# Nanobody substitutions against an EFTu-like domain

The starting design is a nanobody set against a translation elongation factor EFTu-like domain-containing protein from Cellulomonas. Every structure and binding outcome here is computed by a predictive model, not measured.

Target: MGLFSRRTVDLQPQQPFTFVVEDLFTITAVGHVLTGRVTSGVMTRGQSAELRLPGGARPVTIRRIESRRRKQEQVLAGAEAGVVLDGFGSDDVPTKPGGDHRVIDSAALRGVELIGH

Starting nanobody: QVQLVESGGGLVRPGGSLRLSCAASGSFFMILNSGWYRQAPGKQRELVARIYSDGSTEYADSVKGRFTISRDNAKNAVYLQMNSLKPEDTAVYYCNAYVFSLPFGPYWGQGTQVTVSS

Folding the sequences together gives this model.
Amino acid sequence: MGLFSRRTVDLQPQQPFTFVVEDLFTITAVGHVLTGRVTSGVMTRGQSAELRLPGGARPVTIRRIESRRRKQEQVLAGAEAGVVLDGFGSDDVPTKPGGDHRVIDSAALRGVELIGH
Amino acid sequence: QVQLVESGGGLVRPGGSLRLSCAASGSFFMILNSGWYRQAPGKQRELVARIYSDGSTEYADSVKGRFTISRDNAKNAVYLQMNSLKPEDTAVYYCNAYVFSLPFGPYWGQGTQVTVSS
């Protein structure tokens, strides 16, 4: 019965939150990073949430949060952060023409809400 | 470890110009998204300008037409050109950035003072 498991060191209970997406980029070893700001509540790593994409809302899980240049377990309202979501994959990344191939269209996601209930 | 280094702040008369710089140290760390914020005494920190990963930009209404954000990927730097400065632009200016690295950020600078006065 370890108090040091990742789940048992969370200091606040999971709470409702809103995170507003501002940008998207991809890091090969990490995946797709959505950046933005928590505008209300407390965002917790591992929390289930709903990503309200233009084509329809979908369930996701917060796999990773980085704020203040390091991994975080929780981010409070007012803070900027980057998140990696389970349930958001390459088929969800908006693209646009860019020369002879397609490039990421991060502007298409600006203002999208990630809602934790 | 990536470190953001700010420069270019100072004292300037109204109508003058300053150029703020925010540079990421380290090997080939590419800045993916960066913003400039400011905080005047007794006020909340506010976004001034942002340059997104696709190169598009956004500005606070109070600085549109006077300030220009730009990015130089070869130098791993972001700039804020501030023209036609007004006393109400007086604040501590902070930069942040996400970078193509682990941890990806955001990283924050320590702030640089800009003072606009006669």

Numbering runs sequentially along each chain, without an antibody scheme.

The nanobody lies across the target's strands and adjoining loops. In CDR3, Y98 and F104 cover target F25 and its neighbours, while the backbone hydrogen-bonds to target E66 and R69. N33 in CDR1 and S53 in CDR2 hydrogen-bond to target D23, and binder Y37, R50 and N96 converge on target E80. Each variant is built on, and compared with, the best design so far, the reference.

## Y98→R

With Y98→R, the predicted verdict is a large impairment. The tyrosine rests against target F25 and T35 and hydrogen-bonds to the backbone of target A81. With arginine, the model cannot place the binder reliably; a flexible, charged chain probably replaces the ring poorly.

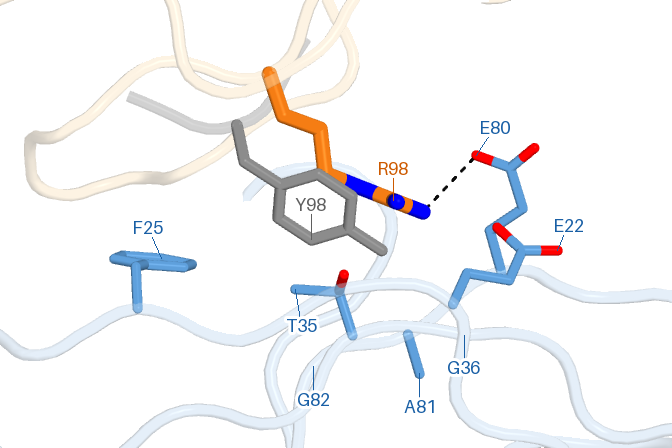
Y98→R near target F25, T35 and A81, with the old side chain gray, the new one orange and target residues blue. Here and below, any dashes link polar atoms that lie close in one sampled model; the text counts only contacts that most of the models share.

## Y98→F

Y98→F is predicted to make the nanobody bind better, and becomes the reference. The ring gives up its hydrogen bond and its contact with target F25, settling against target T35, A81 and G82. Binder N33 gains a hydrogen bond to target T35. The hydroxyl seems dispensable here, provided the ring stays.

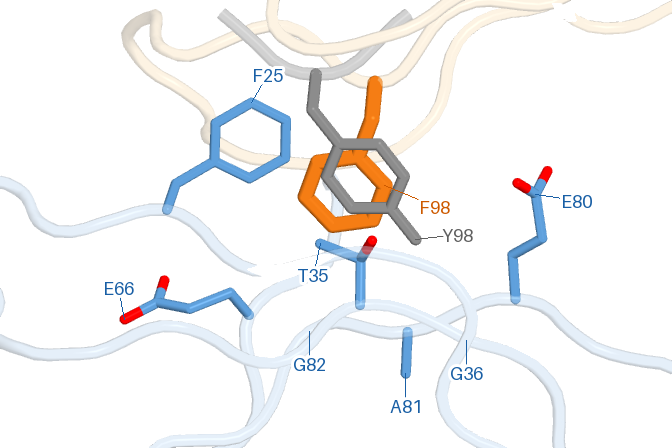
Y98→F beside target F25, T35, A81 and G82.

## S53→Y

S53→Y likely gives a far looser binder. The serine side chain hydrogen-bonds to target D23 and S106. Tyrosine keeps only the backbone bond to target D23 and leans on target F25, apparently a poor exchange for a well-placed small hydroxyl.

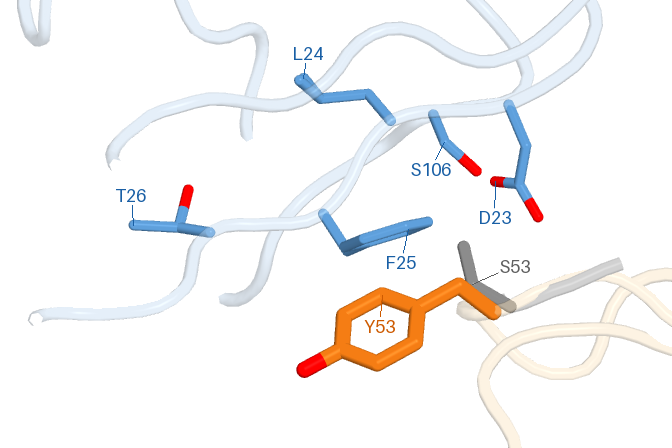
S53→Y among target D23, F25 and S106.

## F104→R

The F104→R variant's affinity is estimated to be far below the reference's. Phenylalanine sits against target I27, V30, V33 and E66, a largely nonpolar patch. Arginine yields no dependable complex, plausibly because burying its charge there is costly.

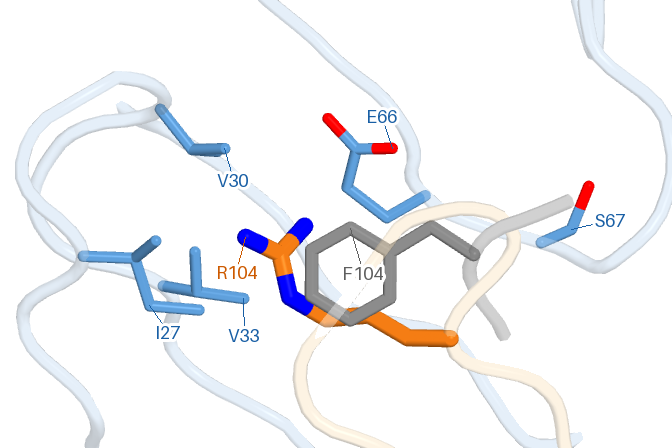
F104→R laid onto the earlier design's pose, near target I27, V30, V33 and E66.

## S53→G

Relative to the reference, S53→G makes a much poorer predicted binder. Glycine removes the hydroxyl serving target D23 and S106, and the binding geometry becomes uncertain. Since both enlarging and removing the side chain hurt, serine's specific hydrogen bonding probably matters.

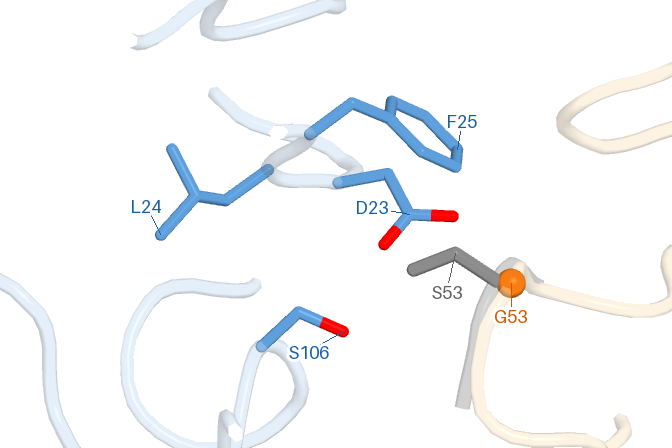
S53→G near target D23, L24 and S106.

## F28→I/F98→Y/F100→Y

Predicted binding goes up with F28→I/F98→Y/F100→Y, and all three are carried forward. Binder position 28 makes no consistent contact either way. The restored Y98 regains target F25 and hydrogen-bonds to target E80 and the A81 backbone. Y100 stays against target I27, leaves V30, and hydrogen-bonds to the side chain and backbone of target T28. These bonds could explain the gain, but no substitution is isolated.

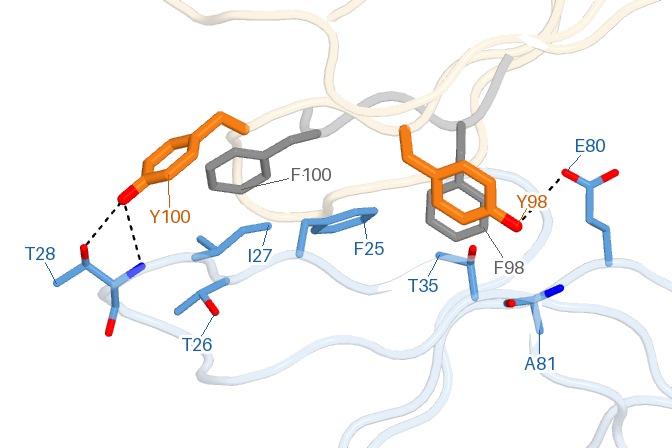
F98→Y and F100→Y with target F25, I27, T28, E80 and A81.

## L32→M/S56→D/P103→V

Introducing L32→M/S56→D/P103→V is expected to impair binding severely. M32 keeps target F25 but loses I27, and V103 keeps target R69 but loses R70. D56 turns a glancing contact with target R110 into a salt bridge. Elsewhere, hydrogen bonds from binder Y37 to target R37 and binder Y98 to target E80 disappear. The new charge pair evidently cannot rescue the combination.

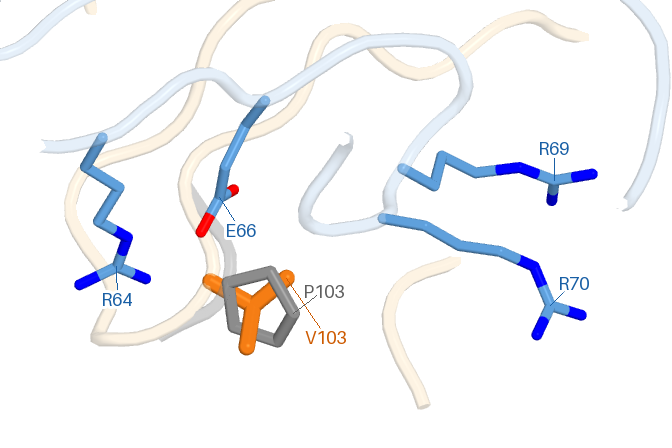
P103→V near target R69 and R70.

## L32→V/F104→H

L32→V/F104→H makes the nanobody bind far worse in the model. The shorter V32 loses target I27. H104 hydrogen-bonds to target E66 but abandons target I27, V30, V33 and G82, and binder Y37 and R50 release target E80. Uncovering the nonpolar patch is a likely cause, though valine may contribute.

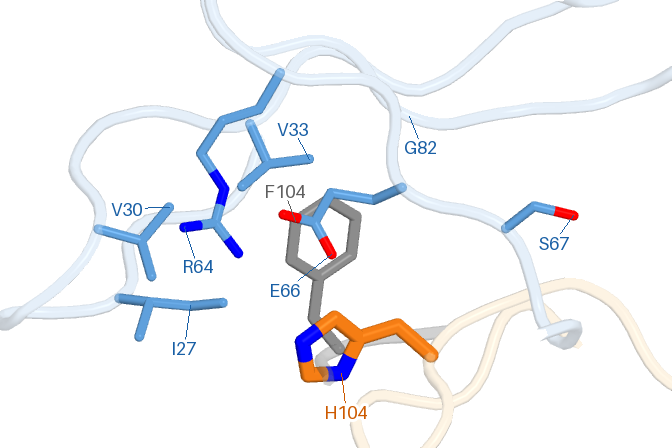
F104→H beside target I27, V30, V33 and E66.

## M30→G/L32→M

M30→G/L32→M is likely on par with the reference, which stays. Binder position 30 has no lasting contact before or after, and M32 again holds target F25 without I27. Methionine thus appears tolerable at position 32.

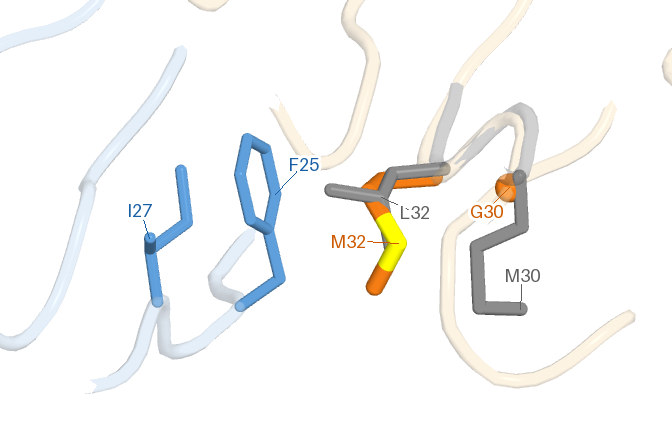
M30→G/L32→M with target F25 and I27.

## D54→E/G105→N

Estimated affinity for D54→E/G105→N is much lower than the reference's. The longer E54 swaps a salt bridge with target K96 for one with R110 and approaches the like-charged target D23. N105 contacts target E66 and R69 but loses glycine's backbone bond to E66. Binder Y37 also releases target R37 and E80, so the new contacts may come at the expense of overall fit.

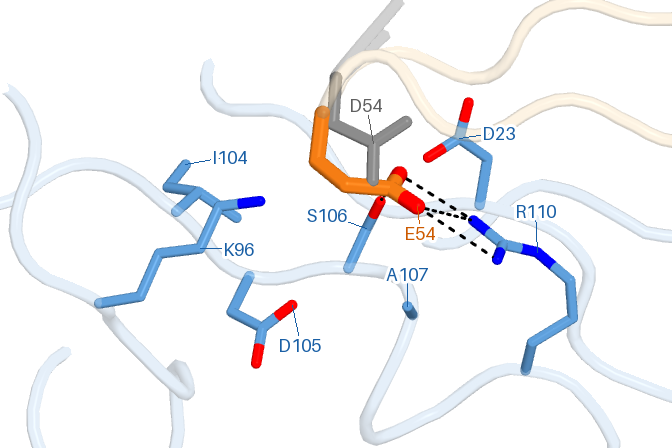
D54→E among target D23, K96 and R110.

## S56→E/F104→N/P106→Y

Against the reference, S56→E/F104→N/P106→Y makes a far poorer modelled binder. E56, like serine, only grazes the target, and N104 merely brushes the patch phenylalanine covers. P106 lies against target S67 and shares a backbone hydrogen bond with target R69; tyrosine instead reaches target T35, E80 and A81, suggesting a rearranged CDR3.

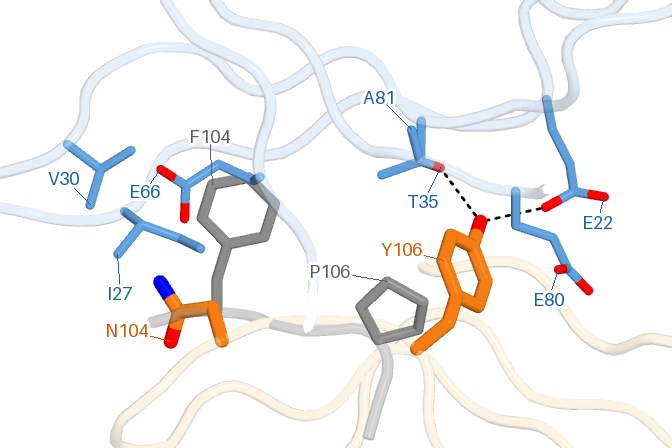
F104→N and P106→Y with target I27, V30, T35, E66 and E80.

## S53→K/F104→H

Computed binding drops sharply with S53→K/F104→H. No reliable arrangement emerges. The pair removes both the hydroxyl at target D23 and the phenyl ring at target I27, V30 and V33, and either loss could suffice.

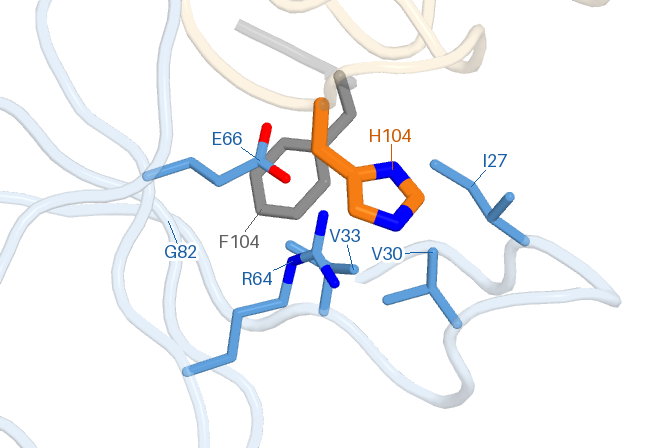
F104→H laid onto the earlier design's pose, near target I27, V30 and V33.

## S53→D/D54→S/Y98→K

If S53→D/D54→S/Y98→K is introduced, the prediction is severe impairment. The model finds no trustworthy placement. In the reference geometry, D53 would face the like-charged target D23, S54 would forfeit the salt bridge to target K96, and K98 would replace the ring on target F25 and T35. Their shares cannot be separated.

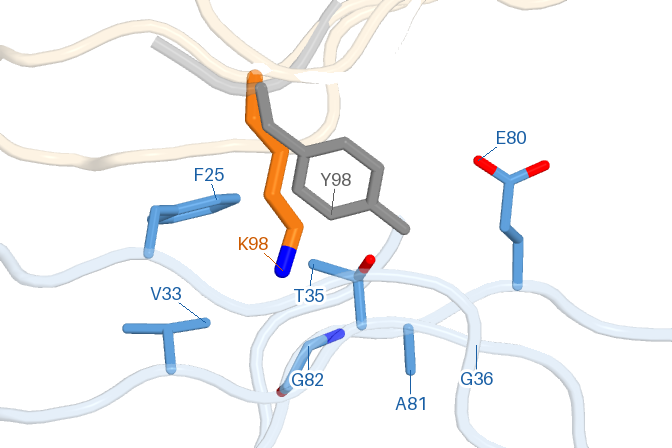
Y98→K laid onto the earlier design's pose, near target F25, T35 and A81.

## L32→M/P103→N

L32→M/P103→N is predicted to make the nanobody bind better, and becomes the reference. M32 retains only target F25. N103 leaves proline's contacts with target R69 and R70 and just skims R64 and E66. Binder L102 trades target V30 for a backbone hydrogen bond to target R64, and binder S53 regains target S106, while binder D54 loses target K96. Replacing proline may let the loop settle differently, but the contacts do not clearly explain the gain.

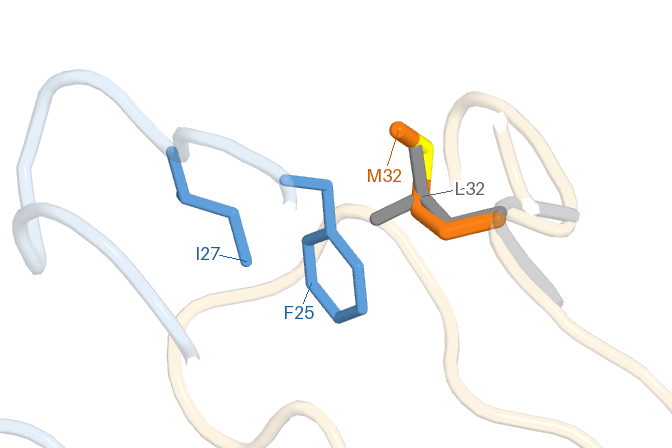
L32→M beside target F25 and I27.

## Y107→L

Y107→L likely leaves the binder far looser than the reference. Tyrosine lies against target R69, whereas leucine finds no stable partner, and binder Y100 loses its hydrogen bonds to target T28. An aromatic face suits arginine's flat, charged end and may also steady CDR3.

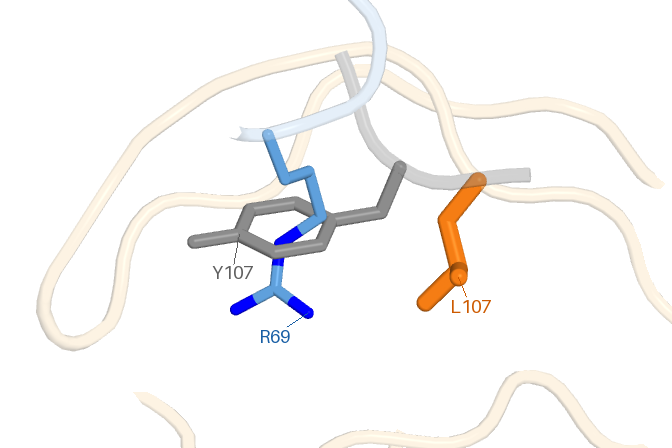
Y107→L next to target R69.

## F104→H/Y107→E

The affinity of F104→H/Y107→E is estimated to fall far below the reference's. H104 hydrogen-bonds to target R64 and E66 but leaves the nonpolar patch, while E107 forms a salt bridge with target R69. The binder shifts, and its Y37 and R50 lose target E80. Polar pairing seems unable to replace these two phenyl-based rings.

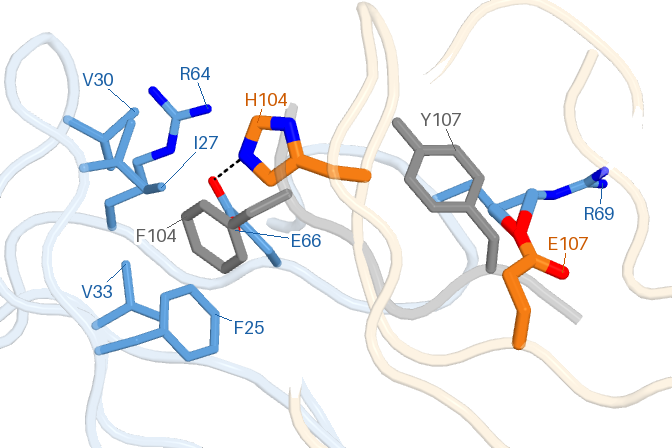
F104→H/Y107→E with target I27, V33, R64, E66 and R69.

## N96→H/Y107→G

Relative to the reference, N96→H/Y107→G is a much weaker predicted binder. H96 preserves asparagine's hydrogen bond to target E80, but binder Y37 and R50 lose theirs. G107 hardly reaches target R69. The missing ring fits the leucine result, though the bulkier histidine may also disturb its neighbours.

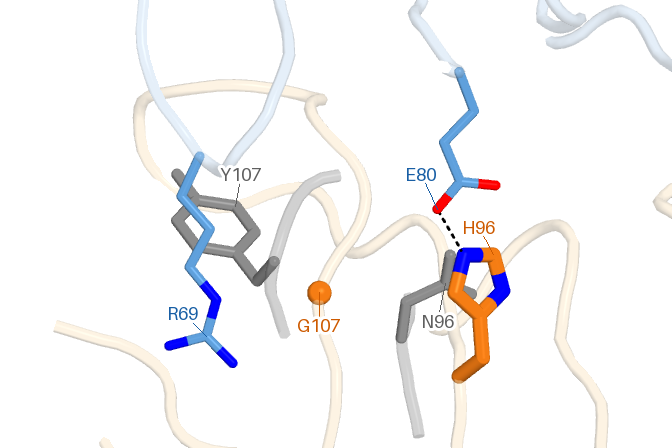
N96→H/Y107→G with target R69 and E80.

## S56→D/Y98→K/F104→L

Predicted binding goes down steeply with S56→D/Y98→K/F104→L. The complex cannot be modelled with confidence. Binder position 56 is peripheral, near target R110, so losing the rings over target F25 and I27 is the likelier cause. Leucine at 104 cannot be judged separately.

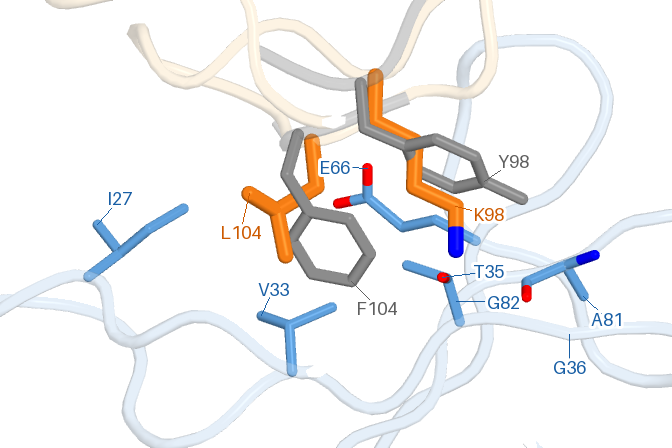
Y98→K and F104→L laid onto the earlier design's pose, near target I27, V33, T35 and A81.

## The final design

The best design carries F28→I/L32→M/F100→Y/P103→N, with tyrosine back at position 98. Its interface is modelled confidently, and its predicted binding is far better than the start's.

Final nanobody: QVQLVESGGGLVRPGGSLRLSCAASGSIFMIMNSGWYRQAPGKQRELVARIYSDGSTEYADSVKGRFTISRDNAKNAVYLQMNSLKPEDTAVYYCNAYVYSLNFGPYWGQGTQVTVSS

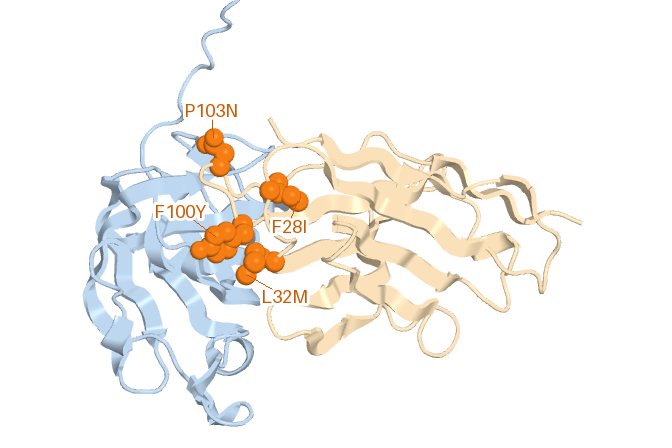
The whole final complex, target pale blue and binder pale orange, with side chains that differ from the start as orange spheres.

## What this target wants

The predictions favor an aromatic CDR3: phenylalanine at 104 over target I27, V30 and V33, tyrosine or phenylalanine at 98 over target T35 and A81, and tyrosine at 107 against target R69. Tyrosine at 100, reaching target T28, and asparagine at 103 each belong to an improved combination, without individual proof.

They also favor serine at 53 beside target D23, leucine or methionine at 32 on target F25, and an intact Y37, R50 and N96 cluster around target E80. G105 and P106, whose backbones bond to target E66 and R69, seem best kept.

The changes to avoid are charge at 98, polar or charged side chains at 104, loss of the ring at 107, and replacement of S53. New salt bridges to target R69 or R110 appear only in variants predicted to bind far worse, so they are no substitute for preserving these contacts.